# Shaping an antibody against an mRNA interferase

The starting design is an antibody Fv, modelled with loops from both chains resting against its target, an mRNA interferase from a Deltaproteobacteria bacterium. All structures and binding effects here come from computation, not measurement.

Target: MVIRRGQIWWVDFADRGGSEPGYRHPALVLQRDEVNASRIATVVVCVLTSNRALARAPGNTLLPRRATRLARDCVANASQLATVNKDDLDQLIATLPRDLLAKVSRGVGWFLQLES

Starting design: VH: EVQLVESGGGLVQPGGSLRLSCAASGFTFSSYAMSWVRQAPGKGLEWVSVISKDGNTYYADSVKGRFTISRHNSKNTLYLQMNSLRAEDTAVYYCARFRIRDNVWGQGTTVTVSS VL: DIVMTQSPSFLSASVGDRVTITCRASQGIDNGVAWYQQKPGKAPKLLIYAASRLKSGVPSRFSGSGSGTEFTLTISSLQPEDFATYYCQQHDWDSPITFGQGTKLEIK

Predicted starting complex, target first:
Amino acid sequence: MVIRRGQIWWVDFADRGGSEPGYRHPALVLQRDEVNASRIATVVVCVLTSNRALARAPGNTLLPRRATRLARDCVANASQLATVNKDDLDQLIATLPRDLLAKVSRGVGWFLQLES
Amino acid sequence: EVQLVESGGGLVQPGGSLRLSCAASGFTFSSYAMSWVRQAPGKGLEWVSVISKDGNTYYADSVKGRFTISRHNSKNTLYLQMNSLRAEDTAVYYCARFRIRDNVWGQGTTVTVSS
Amino acid sequence: DIVMTQSPSFLSASVGDRVTITCRASQGIDNGVAWYQQKPGKAPKLLIYAASRLKSGVPSRFSGSGSGTEFTLTISSLQPEDFATYYCQQHDWDSPITFGQGTKLEIK
């Protein structure tokens, strides 16, 4: 199992991972690949939500279903960054196109005030 | 090991109320979403409700407005308050913890709504 | 809500037979299907998750397939202990959990 930044995985959350009632959620790997390749047991992800209204929130990015290969459009939610165990990444769904990954990265960076 | 034990089932008249409890052990209860699922006699499974670790709730349309799911994390206990009970609420009620690769169910507690 | 329609409702077969149970979702759910076995008086037991992945400890004669709207549970060589009722369940991430109506499997 090779974990890379920009991958979207089904993640097995102990909690529901958002406002949706399901028990698995898609999440985008944001952790850099040098760290992903290390012995660290965890990975930092951005939770994806089907609540399209959240696309309006600053720092959030709308992801079309064609780019994620999910059944619905979703939003990369900058306010839902999570640290998960690598073992909780259940199944690789897709790799996000570079342009969209850059847009998500800028939105998260703005949300966390990392580009000042 | 991980265990869920339901209690509080019984016979109740239509329009009545009943409170179910589920005692959890063998895991960090406060970290997990918890669900109720029911099964009417001779029928299939019906998901009823879920509560997140932080108390956010979701209900099946068939019970919305009548049932209230809640949790007491320091007591490791999940609750289902059932009001305005109807004959169609007659079922075995299971407490459950869902994960992708595994889930845990209790033994169930029987609720009978009858005149 | 996503409706899961299971077929057949009842199935009778002999030990050693290959058995197939199907489940159709009312809309696309990717691979968001689980399969359960339930014996009388017992809680359901998970067999298959994510449409095709076998839960640890479940015999390899059980398998699952499908994506989108159509899903199949297969028992490759039926054993006497496989007498039970089988349910599909969708676990799509943005919908309430729903179950198929069940398939009762009897061994001849």

H: and L: mark heavy- and light-chain residues, and unprefixed residues are the target's. Numbering is sequential along each chain.

The heavy chain lies along Asp12, Ala14 and Asp15, the light chain reaches Trp10 and Arg72, and both meet around Tyr23 and Arg24. Each mutant is made from the template, the best design so far.

## 1. What does H:Ser31Gln do?

H:Ser31 only grazes Ala14 and Asp15. Computed binding is about level, so the template stays. Glutamine remains just as peripheral, which probably explains the indifference.

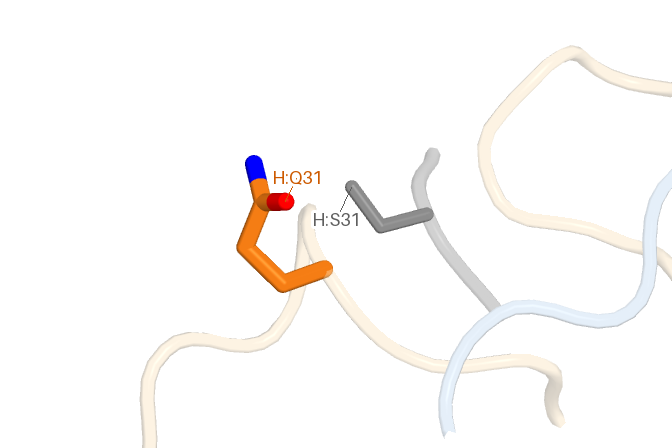
H:Ser31Gln is shown with the old side chain gray and the new orange; target residues are blue in close-ups, though none is near enough here. Each close-up shows one of several predicted models, with close polar atoms joined by dashes; a bond that most other predictions lack is treated as absent in the text.

## 2. Does H:Ser35Val matter?

H:Ser35 has no lasting contact with the target. The mutation is computed to be roughly neutral and is not kept. Valine finds no partner either.

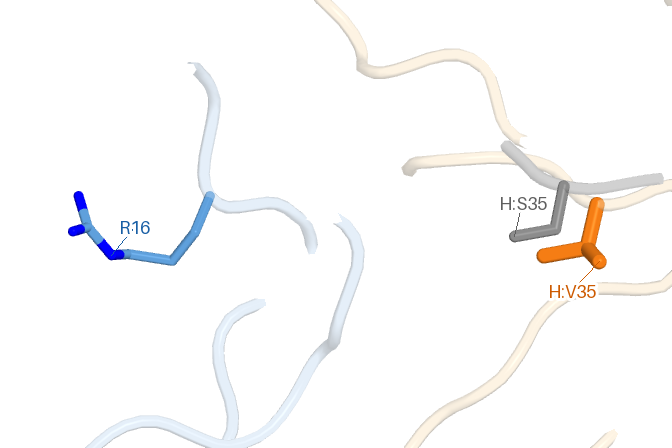
H:Ser35Val appears near target Arg16.

## 3. How do H:Ile100Lys, L:Asp92Gln and L:Asp94Lys fare?

H:Ile100 nestles among Asp12, Tyr23, Arg24 and Asp90, while both aspartates form salt bridges with Arg72. Computed binding goes down sharply, and the mutant is dropped. No reliable pose emerges. Burying a lysine and facing Arg72 with another are both plausible causes.

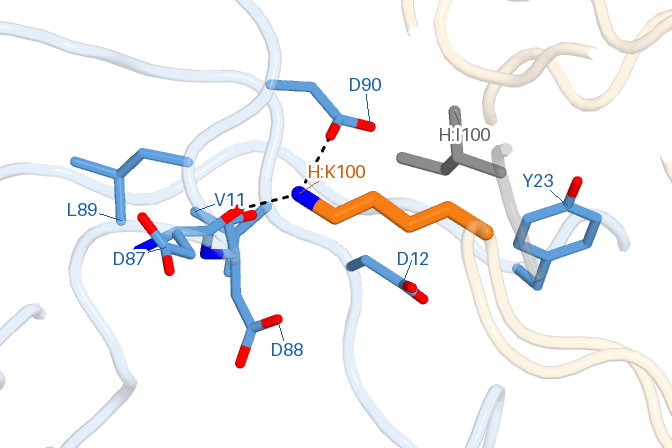
H:Ile100Lys is drawn with target Asp12, Tyr23 and Asp90.

## 4. What about H:Tyr58Glu, H:Arg99Ser and L:Trp93Tyr?

H:Tyr58 leans on Pro21, H:Arg99 pairs with Asp12, and L:Trp93 covers a patch around Trp10, His25 and Pro26. The combination is expected to hurt and is set aside. The new tyrosine holds most of that patch, but the glutamate loses contact and the serine gives up Asp12. Backbone-mediated bonds to Ala14 and Asp15 also vanish, suggesting the trouble lies in the heavy chain.

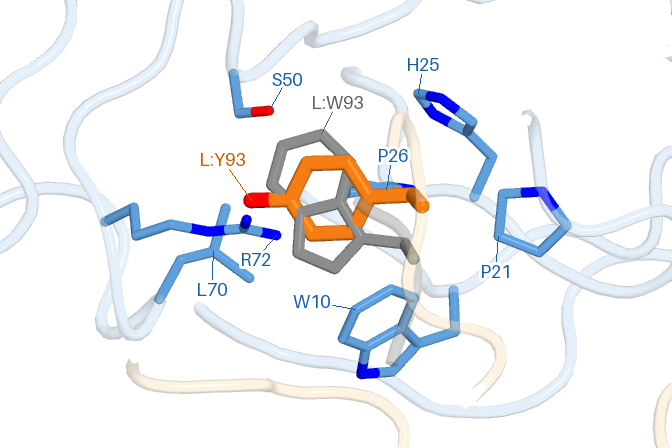
L:Trp93Tyr is shown among target Trp10, His25, Pro26 and Ser50.

## 5. What comes of H:Arg101Ala, L:Gln27Phe and L:Asp92Glu?

Salt bridges join H:Arg101 to Asp90 and L:Asp92 to Arg72, which L:Gln27 merely brushes. Computed binding hardly moves, and the template stands. Both bridges disappear, as does that of L:Asp94, while the phenylalanine stays marginal. New packing by H:Trp47 and L:Trp93 may compensate.

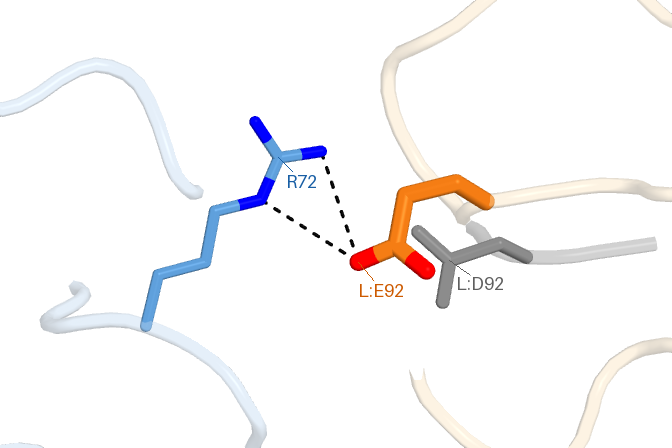
L:Asp92Glu appears beside target Arg72.

## 6. How do H:Ala33Gly and L:His91Asn affect the complex?

H:Ala33 bonds backbone to backbone with Ala14, and L:His91 touches Tyr23 and hydrogen-bonds to Arg24. The pair is predicted to stabilize the complex and enters the template. Glycine preserves the backbone bond, while asparagine leaves Arg24 to hydrogen-bond with Tyr23. A compact amide may suit that tyrosine better, though neither mutation is tested alone.

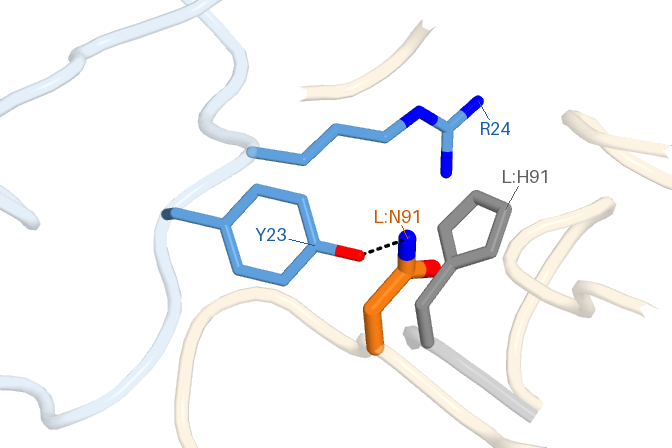
L:His91Asn is drawn with target Tyr23 and Arg24.

## 7. What follows from H:Tyr58Thr with L:Gly32Arg?

In this template, H:Tyr58 contacts Ser19 and Pro21, and L:Gly32 just reaches Arg24. The mutant is computed to be unfavorable and is discarded. Threonine falls short of the target, and arginine presses against Trp10 and Arg24, which loses its bond to L:Asn31. Lost packing and repulsion between the arginines could both contribute.

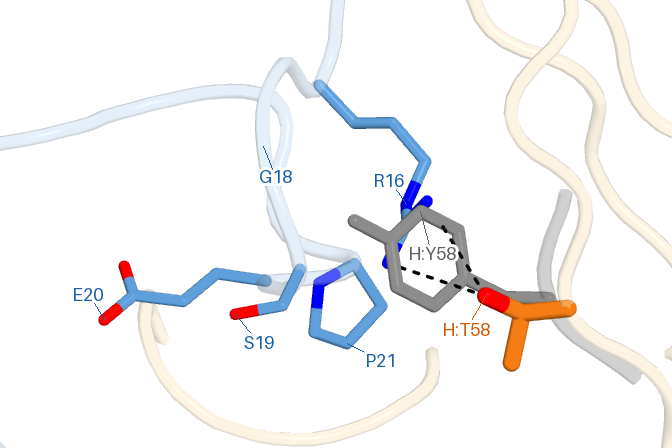
H:Tyr58Thr is shown near target Ser19, Glu20 and Pro21.

## 8. What does L:Gly32Tyr do alone?

L:Gly32, lacking a side chain, scarcely meets Arg24. Tyrosine is expected to hurt greatly, so glycine stays. The ring reaches Trp10 and Arg24 and hydrogen-bonds to Asp90, but the bonds from L:Gln89 to Tyr23 and L:Trp93 to His25 break. Bulk here probably nudges the light chain out of position.

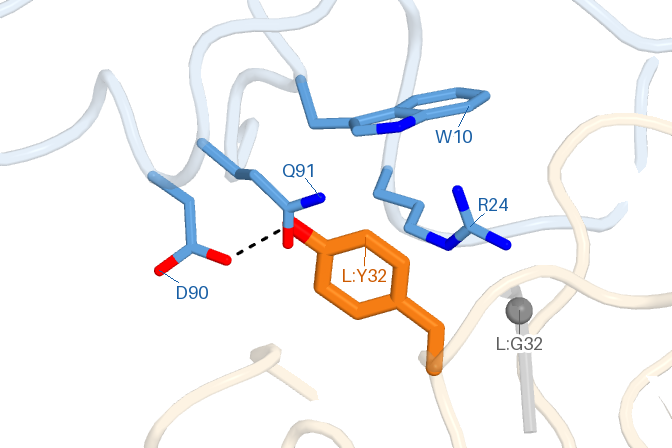
L:Gly32Tyr appears with target Trp10, Arg24, Asp90 and Gln91.

## 9. Where do L:Asn31Tyr and L:Asp92Asn lead?

L:Asn31 hydrogen-bonds to Arg24 and Gln91, and L:Asp92 pairs with Arg72. These mutations are predicted to destabilize the complex severely and are not kept. Tyrosine contacts Trp10, Arg24 and Asp90, the new asparagine forfeits the salt bridge, and bonds to Tyr23 and His25 go. The resemblance to the previous mutant suggests crowding by the ring, though the lost charge may also count.

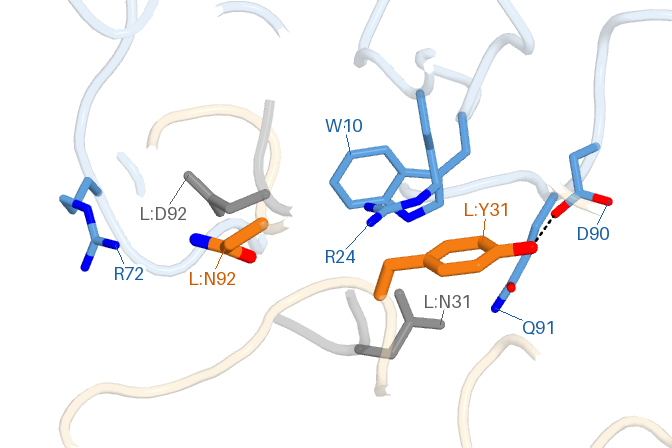
L:Asn31Tyr and L:Asp92Asn are drawn with target Trp10, Arg24, Arg72 and Asp90.

## 10. What happens with H:Phe98Gly and L:Ile97Leu?

Both original side chains rest against Tyr23. Computed binding goes down steeply, leaving the template unchanged. Neither replacement holds a contact, and the heavy chain loses backbone bonds to Asp12 and Ala14. Packing around Tyr23 may brace the wider interface, and glycine could also loosen its loop.

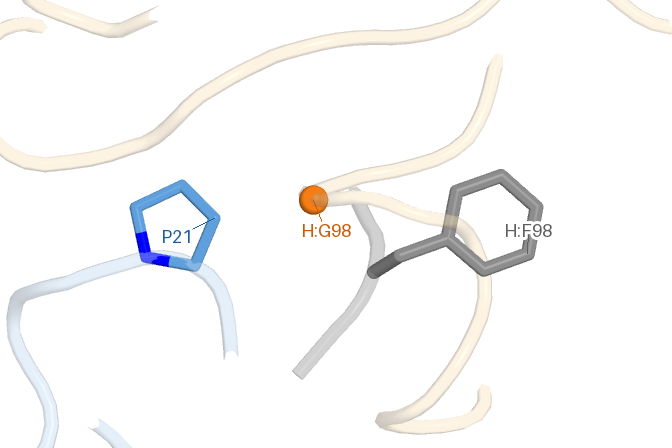
H:Phe98Gly is shown near target Pro21, with the old binder laid onto the new pose.

## 11. How do H:Ser31Asp, L:Asn31Asp and L:Ile97Met compare?

H:Ser31 skims Ala14 and Asp15, L:Asn31 bonds to Arg24 and Gln91, and L:Ile97 touches Tyr23. Together the mutations are expected to help, and the template takes all three. L:Asp31 forms a salt bridge with Arg24, while H:Asp31 and L:Met97 make only faint contact. Adding a complementary charge without bulk is the likeliest explanation, although it is not isolated.

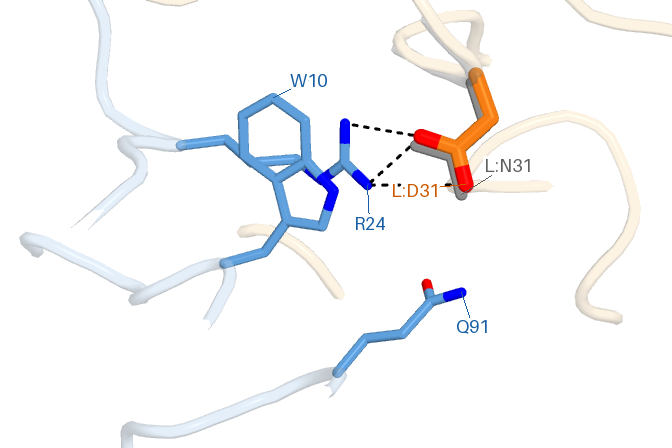
L:Asn31Asp appears with target Trp10, Arg24 and Gln91.

## 12. What does L:Trp93Tyr do by itself?

L:Trp93 spans a broad patch including Trp10, His25, Pro26, Arg72 and Cys74. Computed binding goes up, and this mutant becomes the template. Tyrosine retains most of the packing and adds a hydrogen bond to Arg72, so a smaller, polar-tipped ring seems to suit the site. Its companions in mutant 4 probably caused that decline, though the template also differed.

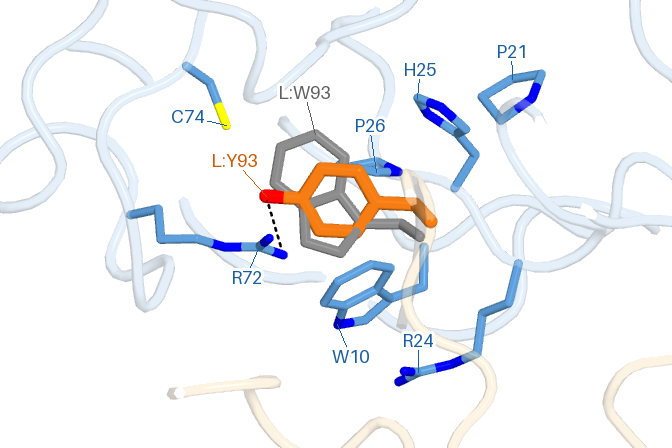
L:Trp93Tyr is drawn among target Trp10, His25, Pro26, Arg72 and Cys74.

## 13. Does H:Ile100Leu make a difference?

H:Ile100 still sits among Asp12, Tyr23, Arg24 and Asp90, its backbone bonded to Asp12. The swap is computed to be unfavorable, so isoleucine remains. Leucine loses both that bond and the Tyr23 contact. As the two are equal in size, the position of the branch likely matters.

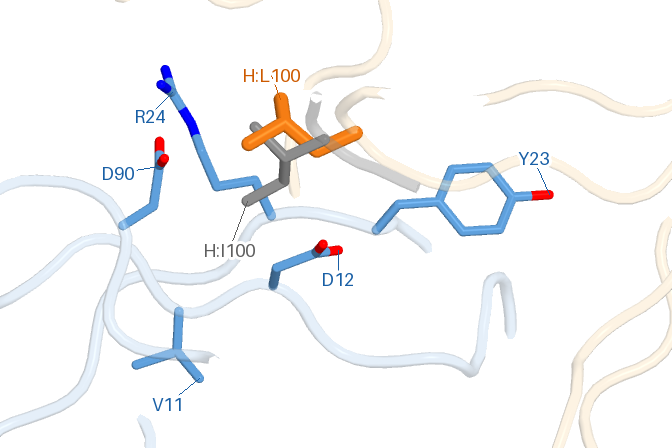
H:Ile100Leu is shown with target Asp12, Tyr23, Arg24 and Asp90.

## 14. What is the effect of H:Val50Tyr?

H:Val50 makes no consistent contact with the target. Tyrosine is predicted to destabilize the complex and is not adopted. It hydrogen-bonds to Asp15 and meets Pro21, but the bonding of H:Lys53 to Asp15 rearranges and L:Gln89 lets go of Tyr23. Accommodating the ring may cost more than its contacts return.

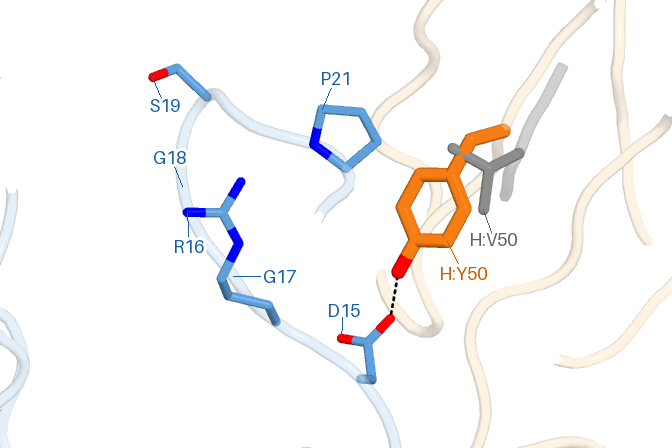
H:Val50Tyr appears near target Asp15, Arg16 and Pro21.

## 15. How does L:Asn91Asp fare?

L:Asn91 lies against Tyr23 and hydrogen-bonds to it. With aspartate, computed binding goes down, and the template holds. Those contacts persist, so they alone do not explain the result. The bonds from L:Gln89 to Tyr23 and H:Arg101 to the Asp90 backbone are lost, and a charge may be costly in this spot.

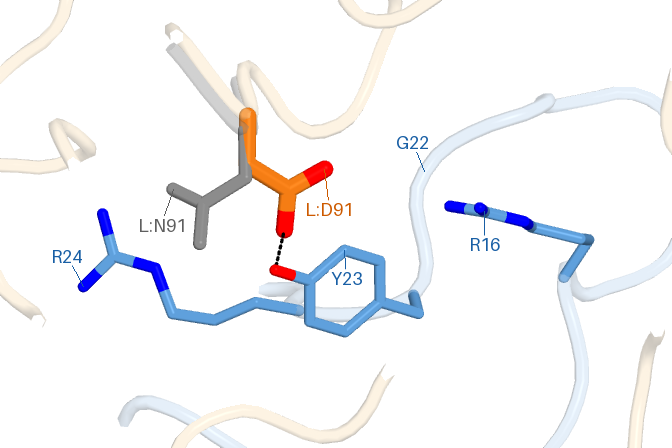
L:Asn91Asp is drawn with target Arg16, Gly22, Tyr23 and Arg24.

## Which design comes out ahead?

Mutant 12 is the overall best, with predicted binding far better than the start. It carries H:Ser31Asp, H:Ala33Gly, L:Asn31Asp, L:His91Asn, L:Trp93Tyr and L:Ile97Met.

Final design: VH: EVQLVESGGGLVQPGGSLRLSCAASGFTFSDYGMSWVRQAPGKGLEWVSVISKDGNTYYADSVKGRFTISRHNSKNTLYLQMNSLRAEDTAVYYCARFRIRDNVWGQGTTVTVSS VL: DIVMTQSPSFLSASVGDRVTITCRASQGIDDGVAWYQQKPGKAPKLLIYAASRLKSGVPSRFSGSGSGTEFTLTISSLQPEDFATYYCQQNDYDSPMTFGQGTKLEIK

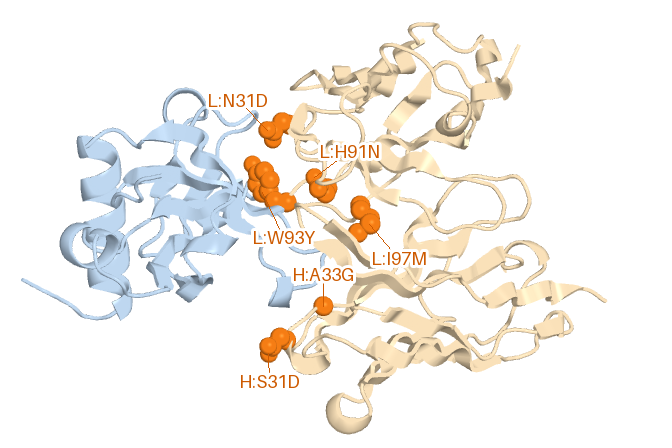
The whole final complex shows the target pale blue, the binder pale orange, and side chains that differ from the start as orange spheres.

## What does this target want from a binder?

The predictions favor enclosing Tyr23 with hydrophobic H:Phe98, H:Ile100 and L:Met97 and the neutral amides L:Gln89 and L:Asn91. They favor an aromatic at L:93, preferably tyrosine, and backbone bonds along Asp12, Ala14 and Asp15. Complementary charges complete the modelled fit, with L:Asp31 facing Arg24 and H:Arg99 facing Asp12 and Asp88. The salt bridges to Arg72 and Asp90 appear more negotiable.

The predictions discourage bulk at L:32 and H:50, leucine at H:100 and a negative charge at L:91. Less certainly, since these came in combinations, they disfavor a ring at L:31, lysines at H:100 and L:94, and trimming H:Tyr58, H:Phe98 or H:Arg99. New contacts are not expected to help if they disturb the hold on Tyr23.